# Design review: a minibinder for a Rhizobium C39 peptidase domain protein

The target is a cysteine peptidase family C39 domain-containing protein from Rhizobium.

Target sequence: MRFTHIAQSSPTGCGAACLAMIASRTLDEAASALFGGAKPQDQRTQWSHMRRGLEKLGIECRGRPKRVSSWDSIEGVALVAVSRVGENWHWVLFDAFDGLIYDPMKRSPTLQKRSRRKLVSFLSLRIAR

Starting binder: SNDLLSDDFWENVEIQVDQHPQGVGFTIRQMRGVDRSGLSNAEKAEKIKDLLLRIGRNFQDMVDDLLQAMRDEL

The predicted pose of the binder on its target:
């Protein structure tokens, strides 16, 4: 597996968990990249926060976020916003090379082909096979 | 062709704008939860102020990201 799975430590911590997995950092280091010194209790993030956090952690992206409706249209490694039950997006890390979804709400990666999640948008990452 | 900014830029604007109102709605519901809590009025006021400031900060962060995207195109 390309990444070590990291579960979110709070209901709003999916963004920090994704950054931690992508950059091989701790949840605290990832949260510091997203929020700076004093970490908020509500750690929900927007694309602007995630892109800055990736930049601070030295992760190169391919362009800007794009809308997406199918896992099959995503190549390589991507950060993906999926719909939650309710109004908010949820962040997951997707590895198209292995067909694995690293969902911070789960204890381990899951197979893409079993996913019923509604996709919203994605950002491809420059991470080699 | 004659457009100042690319379709990719405008798609990114739409994506970020679509996300922002959902975050505001969630934060307003948190503020109502604080108001309904058993906290003192002083603590309620402080927490609600912090949540209001977060809405503004998140909006500013979105604007700053979009401004940087425009500078990168030009």
């Amino acid at each position: 597996m390309r990444f070590t799975h990291i579960a979110q430590s709070s209901p709003t911590g999916c963004g920090a968990a994704c950054l931690a997995m992508i950059a091989s950092r701790t949840l605290d280091e990832a949260a510091s990249a997203l929020f700076g010194g004093a970490k908020p209790q509500d750690q929900r993030t927007q694309w602007s926060h995630m892109r800055r956090g990736l930049e601070k952690l030295g992760i190169e992206c391919r362009g800007r976020p794009k809308r997406v409706s199918s896992w099959d249209s995503i190549e390589g490694v991507a950060l993906v916003a999926v719909s939650r039950v309710g109004e908010n997006w949820h962040w997951v890390l997707f590895d198209a090379f292995d067909g694995l979804i690293y969902d911070p709400m789960k204890r381990s990666p899951t197979l893409q082909k079993r996913s019923r999640r509604k996709l919203v948008s994605f950002l491809s990452l420059r991470i080699a096979r | 062709s004659n457009d100042l900014l690319s379709d990719d830029f405008w798609e990114n604007v739409e994506i970020q704008v679509d996300q922002h109102p959902q975050g505001v709605g969630f934060t307003i519901r948190q503020m109502r939860g604080v108001d309904r809590s058993g906290l003192s009025n002083a603590e309620k006021a402080e927490k609600i102020k912090d949540l209001l400031l977060r809405i503004g900060r998140n909006f500013q962060d979105m604007v700053d990201d979009l401004l940087q995207a425009m500078r990168d195109e030009l």

All structures and outcomes here are computed predictions, and none has been confirmed by experiment.

## The end of helix 2 and the middle of helix 1

D72E, near the end of the binder's helix 2, is predicted to improve binding. The aspartate has no steady contact with the target, whereas glutamate, one methylene longer, forms a salt bridge with target R64. That extra reach probably explains the gain, which comes even though binder Q22 loses its contacts with target E87 and binder D61 stops packing against target R52. This variant becomes the template, the best design so far, on which the next substitution is made and judged.

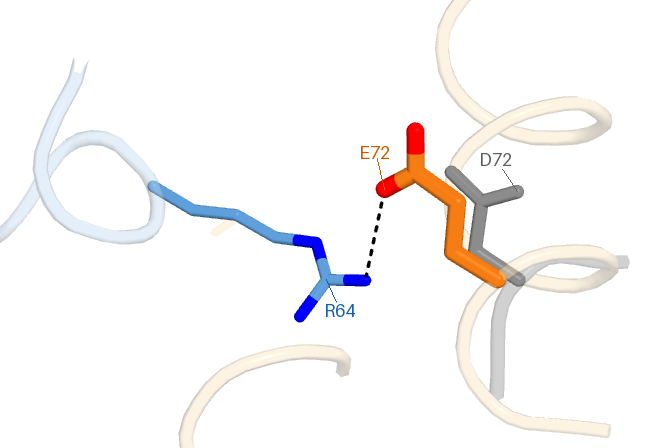
D72E beside target R64, with the old side chain in gray, the new one in orange and target residues in blue. Only one of the repeated predictions is pictured each time, with dashes for its possible hydrogen bonds; the text goes by what most predictions agree on, which may be fewer bonds.

With H20F in helix 1, the modelled interface deteriorates sharply. In the template, binder H20 only grazes target Q46, yet the phenylalanine variant cannot be placed on the target with confidence. So light a contact does not explain a loss of this size. H20 stays.

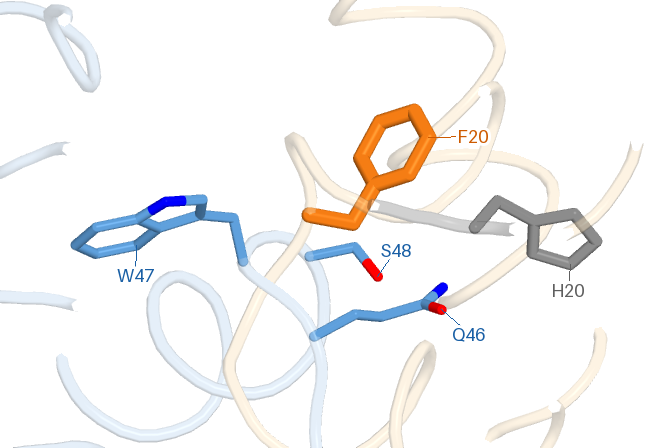
H20F laid onto the earlier design's pose, near target Q46, W47 and S48.

E72P makes a much poorer predicted binder, and no reliable pose emerges. Proline gives up the charge that pairs with target R64, and it lacks the backbone NH that a helix uses for hydrogen bonding. The starting aspartate held a pose without a steady salt bridge, so distortion of the helix is a likely contributor. The template keeps E72.

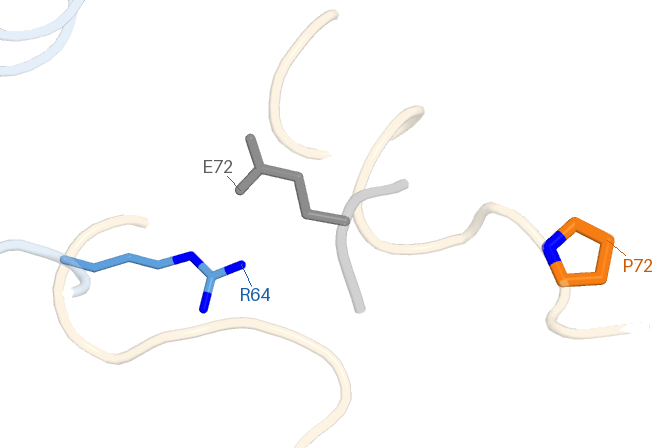
E72P laid onto the earlier design's pose, next to target R64.

## Around target R44, W47 and W89

The variant carrying F26Y in helix 1 is superior by the score. Both rings pack against target R44, and the added hydroxyl makes no identified contact. The differences lie nearby: binder T27 gains a hydrogen bond to target R44, while binder R54 comes close to that same positive side chain. The benefit may therefore come from a small local rearrangement more than from the ring's own contacts. Y26 is carried forward.

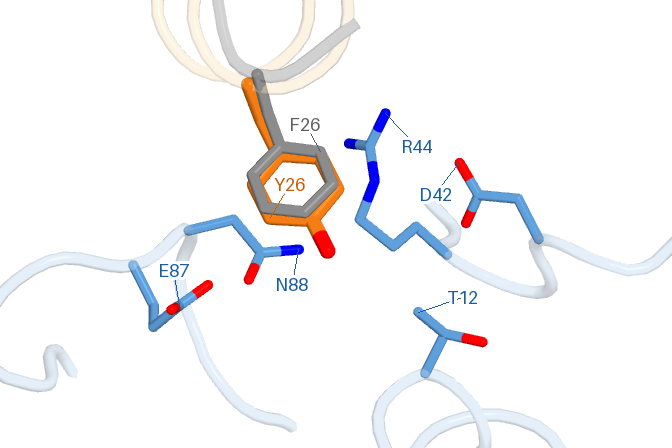
F26Y among target T12, D42, R44, E87 and N88.

Q16Y in helix 1 and R54Y in helix 2, made together, are predicted to bind far worse. In the template, binder Q16 rests against target W47. Binder R54 packs against and forms a salt bridge with target D42, and hydrogen-bonds to the backbone of target D42 and R44. The double variant has no dependable pose. Crowding at position 16 or loss of the charge at 54 could be responsible, but the two cannot be separated, and neither substitution is kept.

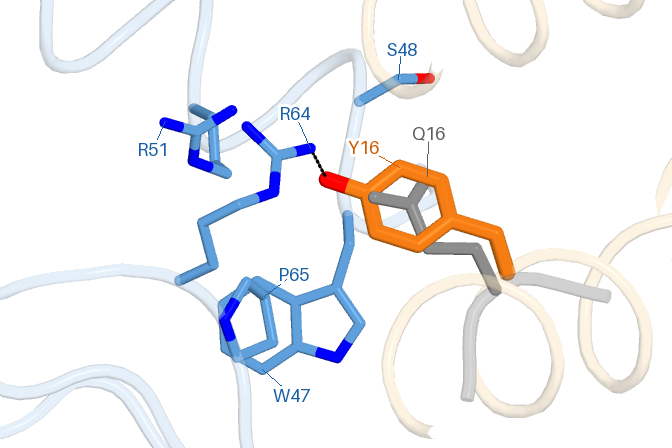
Q16Y with target W47, S48, R51, R64 and P65.

Q19R, in the middle of helix 1, is predicted to impair binding severely. Binder Q19 lies against target Q46, W47 and W89 and hydrogen-bonds to the backbone of W47. With arginine there, the binder's placement becomes uncertain. A longer, charged side chain probably cannot reproduce the fit of the neutral amide among these residues, and the template is unchanged.

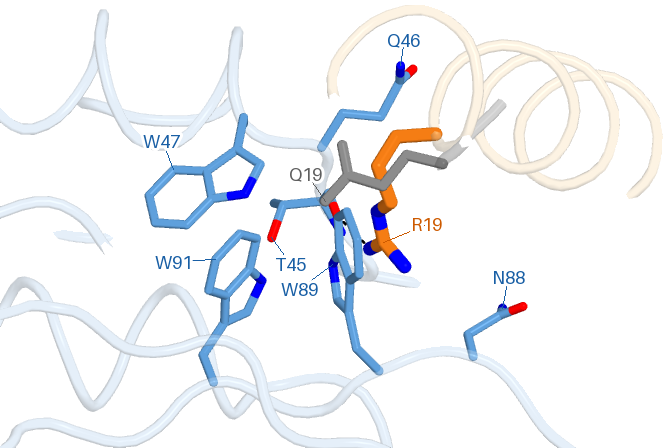
Q19R amid target T45, Q46, W47, N88, W89 and W91.

Q19T, at the same position, is also far inferior by the score. Threonine still packs against target W89 but loses the contacts with Q46 and W47, including the backbone hydrogen bond. Farther along the interface, binder Q30 loses its hydrogen bond to target D42, and binder R54 loses its bond to that residue's backbone. With both a longer and a shorter residue faring badly, the site appears to need the particular reach and hydrogen bonding of glutamine, which stays.

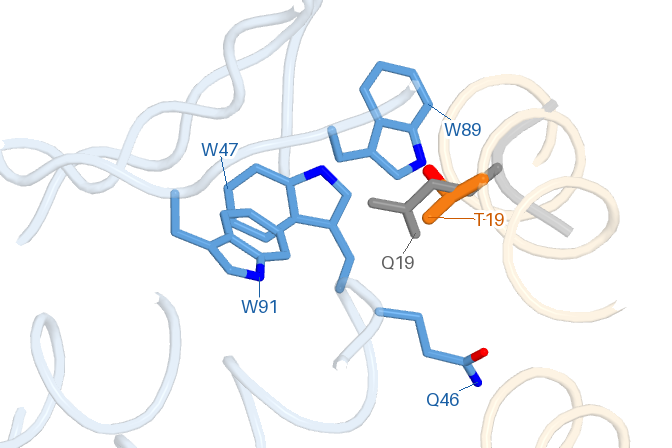
Q19T facing target Q46, W47, W89 and W91.

## The target's R64 to R67 loop

The modelled interface deteriorates greatly with I15N in helix 1. Binder I15 nestles against target P65, K66, R67 and S121, and the asparagine variant finds no convincing pose. Proline and the aliphatic stretches of lysine and arginine can offer a nonpolar surface even in a charged loop. Isoleucine presumably fits that surface closely, while a polar amide would shed water for little return. I15 is retained.

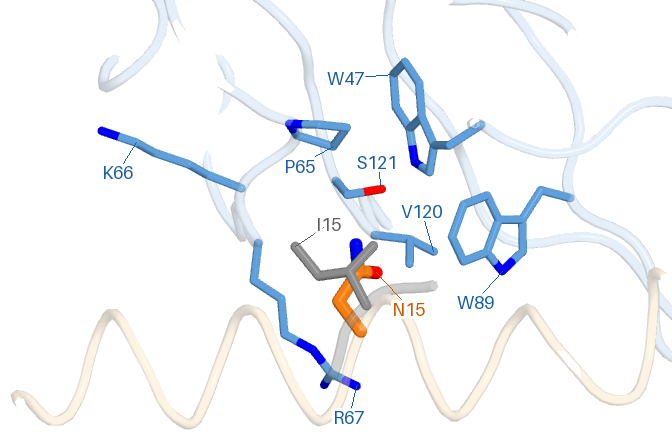
I15N with target W47, P65, K66, R67, W89, V120 and S121.

Combining D8W in helix 1 with A69Y in helix 2 gives a far poorer predicted binder. In the template, binder D8 forms a salt bridge with target K66, and binder A69 packs against target R64 and makes a backbone hydrogen bond with it. No pose is trustworthy once both are large aromatics. The lost charge pair or the added bulk could be the cause, and neither substitution can be singled out. Both are dropped.

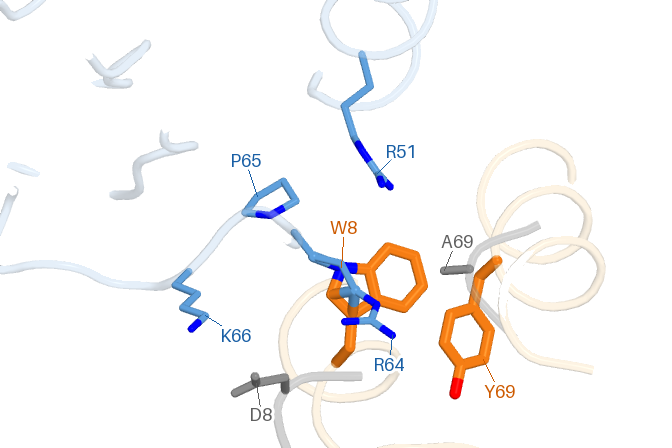
D8W and A69Y near target R51, R64, P65 and K66.

## Helix 2 and the surface from target D42 to E55

D64E, in the binder's helix 2, leaves predicted binding about the same. Neither side chain makes a lasting contact with the target. Lengthening an acid seems to offer nothing when no partner lies within reach, and the template keeps D64.

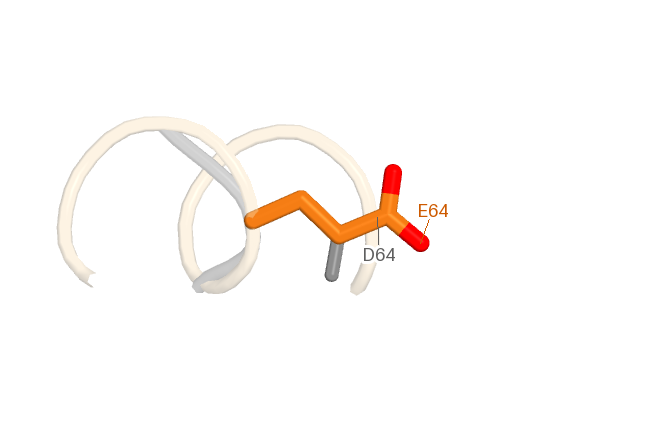
D64E, with no target residue close enough to be drawn.

The variant with G23S in helix 1 and Q68E in helix 2 is predicted to bind better. Binder G23 only brushes target R44 and W89, whereas serine hydrogen-bonds to R44. Binder Q68 has no steady partner, whereas glutamate forms a salt bridge with target R51, although it also sits near the like charge of target E55.

The surrounding contacts shift as well. Binder D65 gains a salt bridge to target R64, while binder E73 loses its salt bridge and binder A69 its backbone hydrogen bond to that arginine. The salt bridge between binder D61 and target R52 also goes. Either new side chain could account for the net gain, and both enter the template.

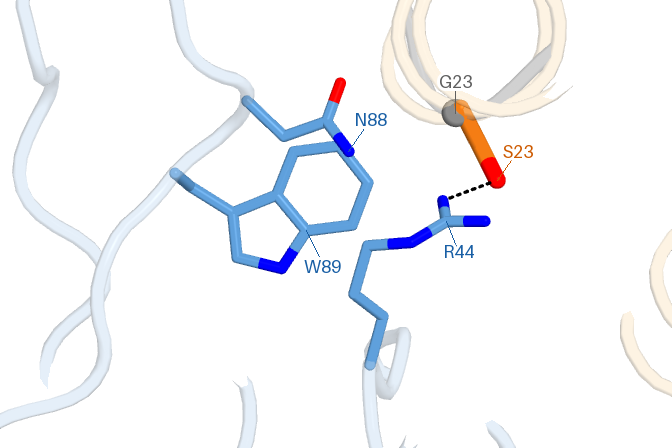
G23S beside target R44, N88 and W89.

With A42E in the binder's helix 2, the modelled interface is essentially unchanged. Neither alanine nor glutamate engages the target, so the added charge probably faces solvent. The substitution is not adopted.

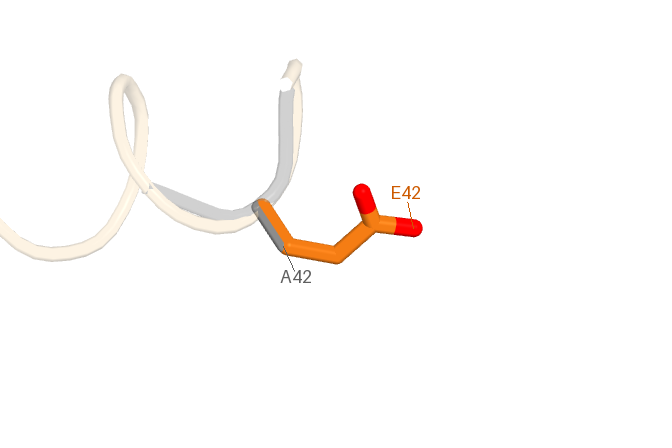
A42E, with no target residue near enough to appear.

Y26A in helix 1 is about level with the template by the score. Alanine still packs against target R44, and binder Q30 trades its hydrogen bond to target D42 for a packing contact. The aromatic ring thus seems dispensable in this template, where binder S23 also holds target R44. That fits the idea that the earlier gain from tyrosine was indirect. Y26 remains, since alanine brings no advantage.

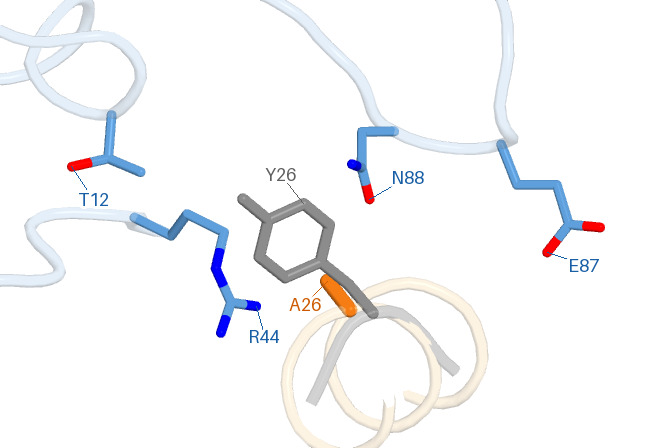
Y26A with target T12, R44, E87 and N88.

R54K in helix 2 makes little difference to predicted binding. Lysine preserves the salt bridge with target D42 and the hydrogen bond to its backbone. It gives up arginine's packing against D42, but also avoids the close approach to the positive target R44. These effects may cancel, which suggests that a long cationic side chain of either kind will serve. The template keeps R54.

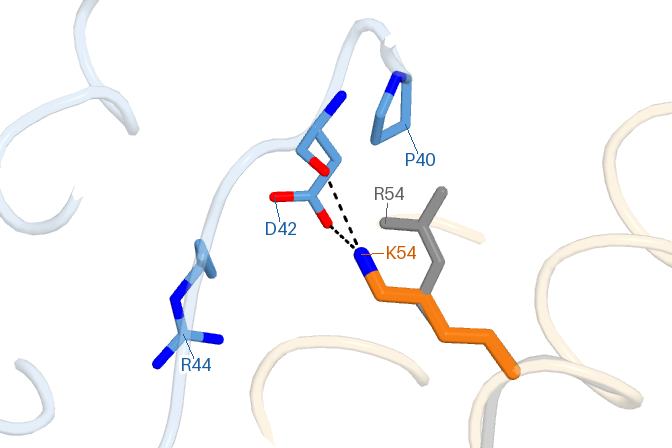
R54K near target P40, D42 and R44.

## Contacts with target R51, R64 and R67

E11Y in helix 1 is predicted to impair binding heavily. Binder E11 packs against target K66 and R67, hydrogen-bonds to the backbone of R67 and forms a salt bridge with its side chain. Tyrosine holds no steady contact at all. A flexible acid appears to suit this basic loop in a way that a rigid, neutral ring does not, and E11 stays.

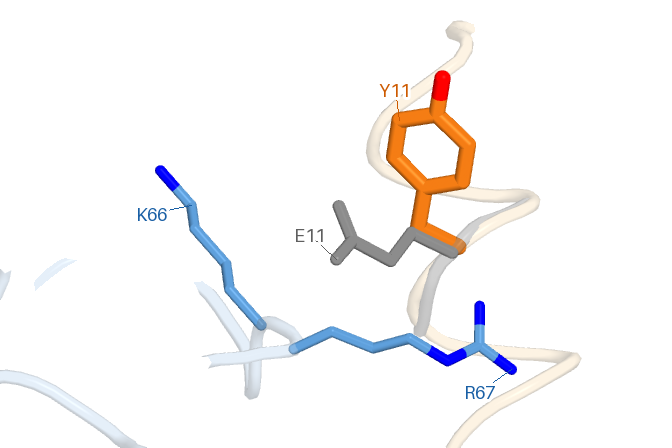
E11Y facing target K66 and R67.

The variant with D65E in helix 2 is a poorer predicted binder. Like the aspartate, glutamate packs against target S48 and forms salt bridges with target R51 and R64. Elsewhere, binder A69 stops packing against target R64, and binder R29 gains a hydrogen bond to the backbone of target G86. The contacts give no clear explanation, though extra length where aspartate already reaches its partners may nudge the helix out of place. D65 is kept.

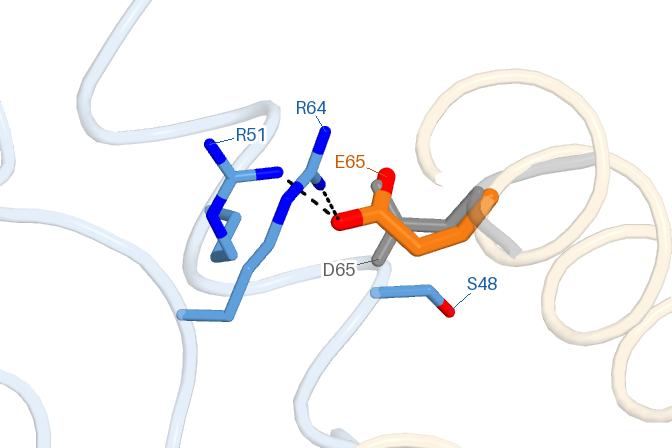
D65E among target S48, R51 and R64.

The I15W variant in helix 1 is predicted to bind much worse. The isoleucine's packing against target P65, K66, R67 and S121 gives way to a complex with no well-defined pose. Tryptophan is hydrophobic but probably too large for the space. Taken with I15N, this suggests that size and shape matter here as well as nonpolar character. I15 stays.

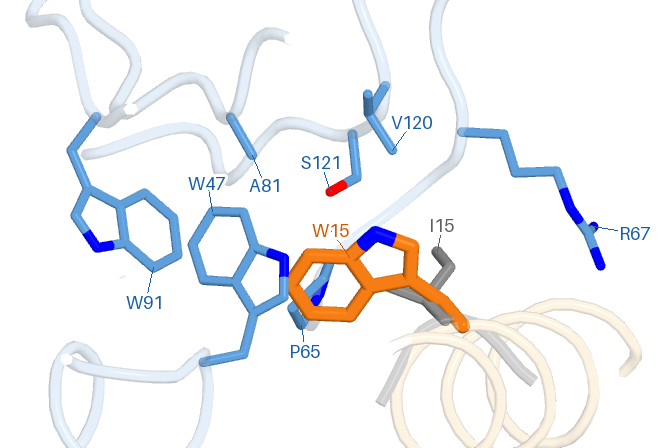
I15W laid onto the earlier design's pose, with target W47, P65, R67, A81, W91, V120 and S121.

## What the target asks of a binder

The best design carries G23S, F26Y, Q68E and D72E. It is predicted to bind far better than the starting design, and its interface is modelled with confidence.

Final binder: SNDLLSDDFWENVEIQVDQHPQSVGYTIRQMRGVDRSGLSNAEKAEKIKDLLLRIGRNFQDMVDDLLEAMREEL

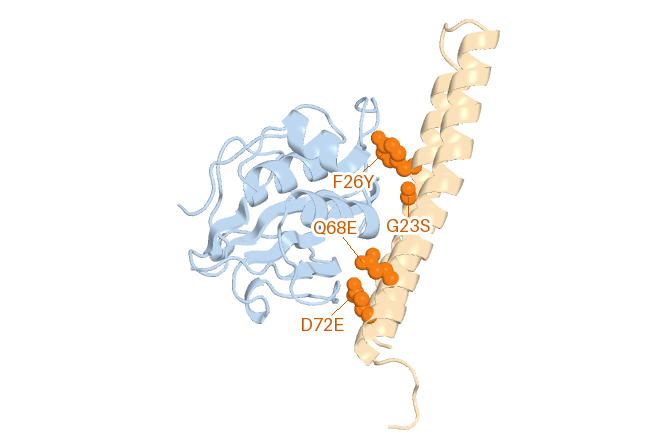
The whole final complex, with the target in pale blue, the binder in pale orange and the side chains that differ from the start as orange spheres.

On the binder's helix 1, the predictions favor an acid at 11 for target R67, a medium-sized branched hydrophobe at 15 against target P65 to R67 and S121, and glutamine at 19 for target Q46, W47 and W89. Histidine at 20 is worth keeping, although its role is unexplained. Binder S23, T27 and Q30 supply hydrogen bonds around target R44, and with them in place position 26 accepts tyrosine or alanine.

On helix 2, the predictions favor arginine or lysine at 54 for target D42, and acids of matched length facing target R51 and R64: aspartate at 65 and glutamate at 68 and 72. The evidence for binder E68 is shared with S23, since they were tested only together. Binder positions 42 and 64 lie off the interface and gain nothing from glutamate.

The predictions argue against aromatic replacements at binder positions 11, 15 and 20, asparagine at 15, arginine or threonine at 19, a longer acid at 65 and proline at 72. The aromatic pairs at 16 and 54 and at 8 and 69 are also best avoided, although which member of each pair does the damage is unknown.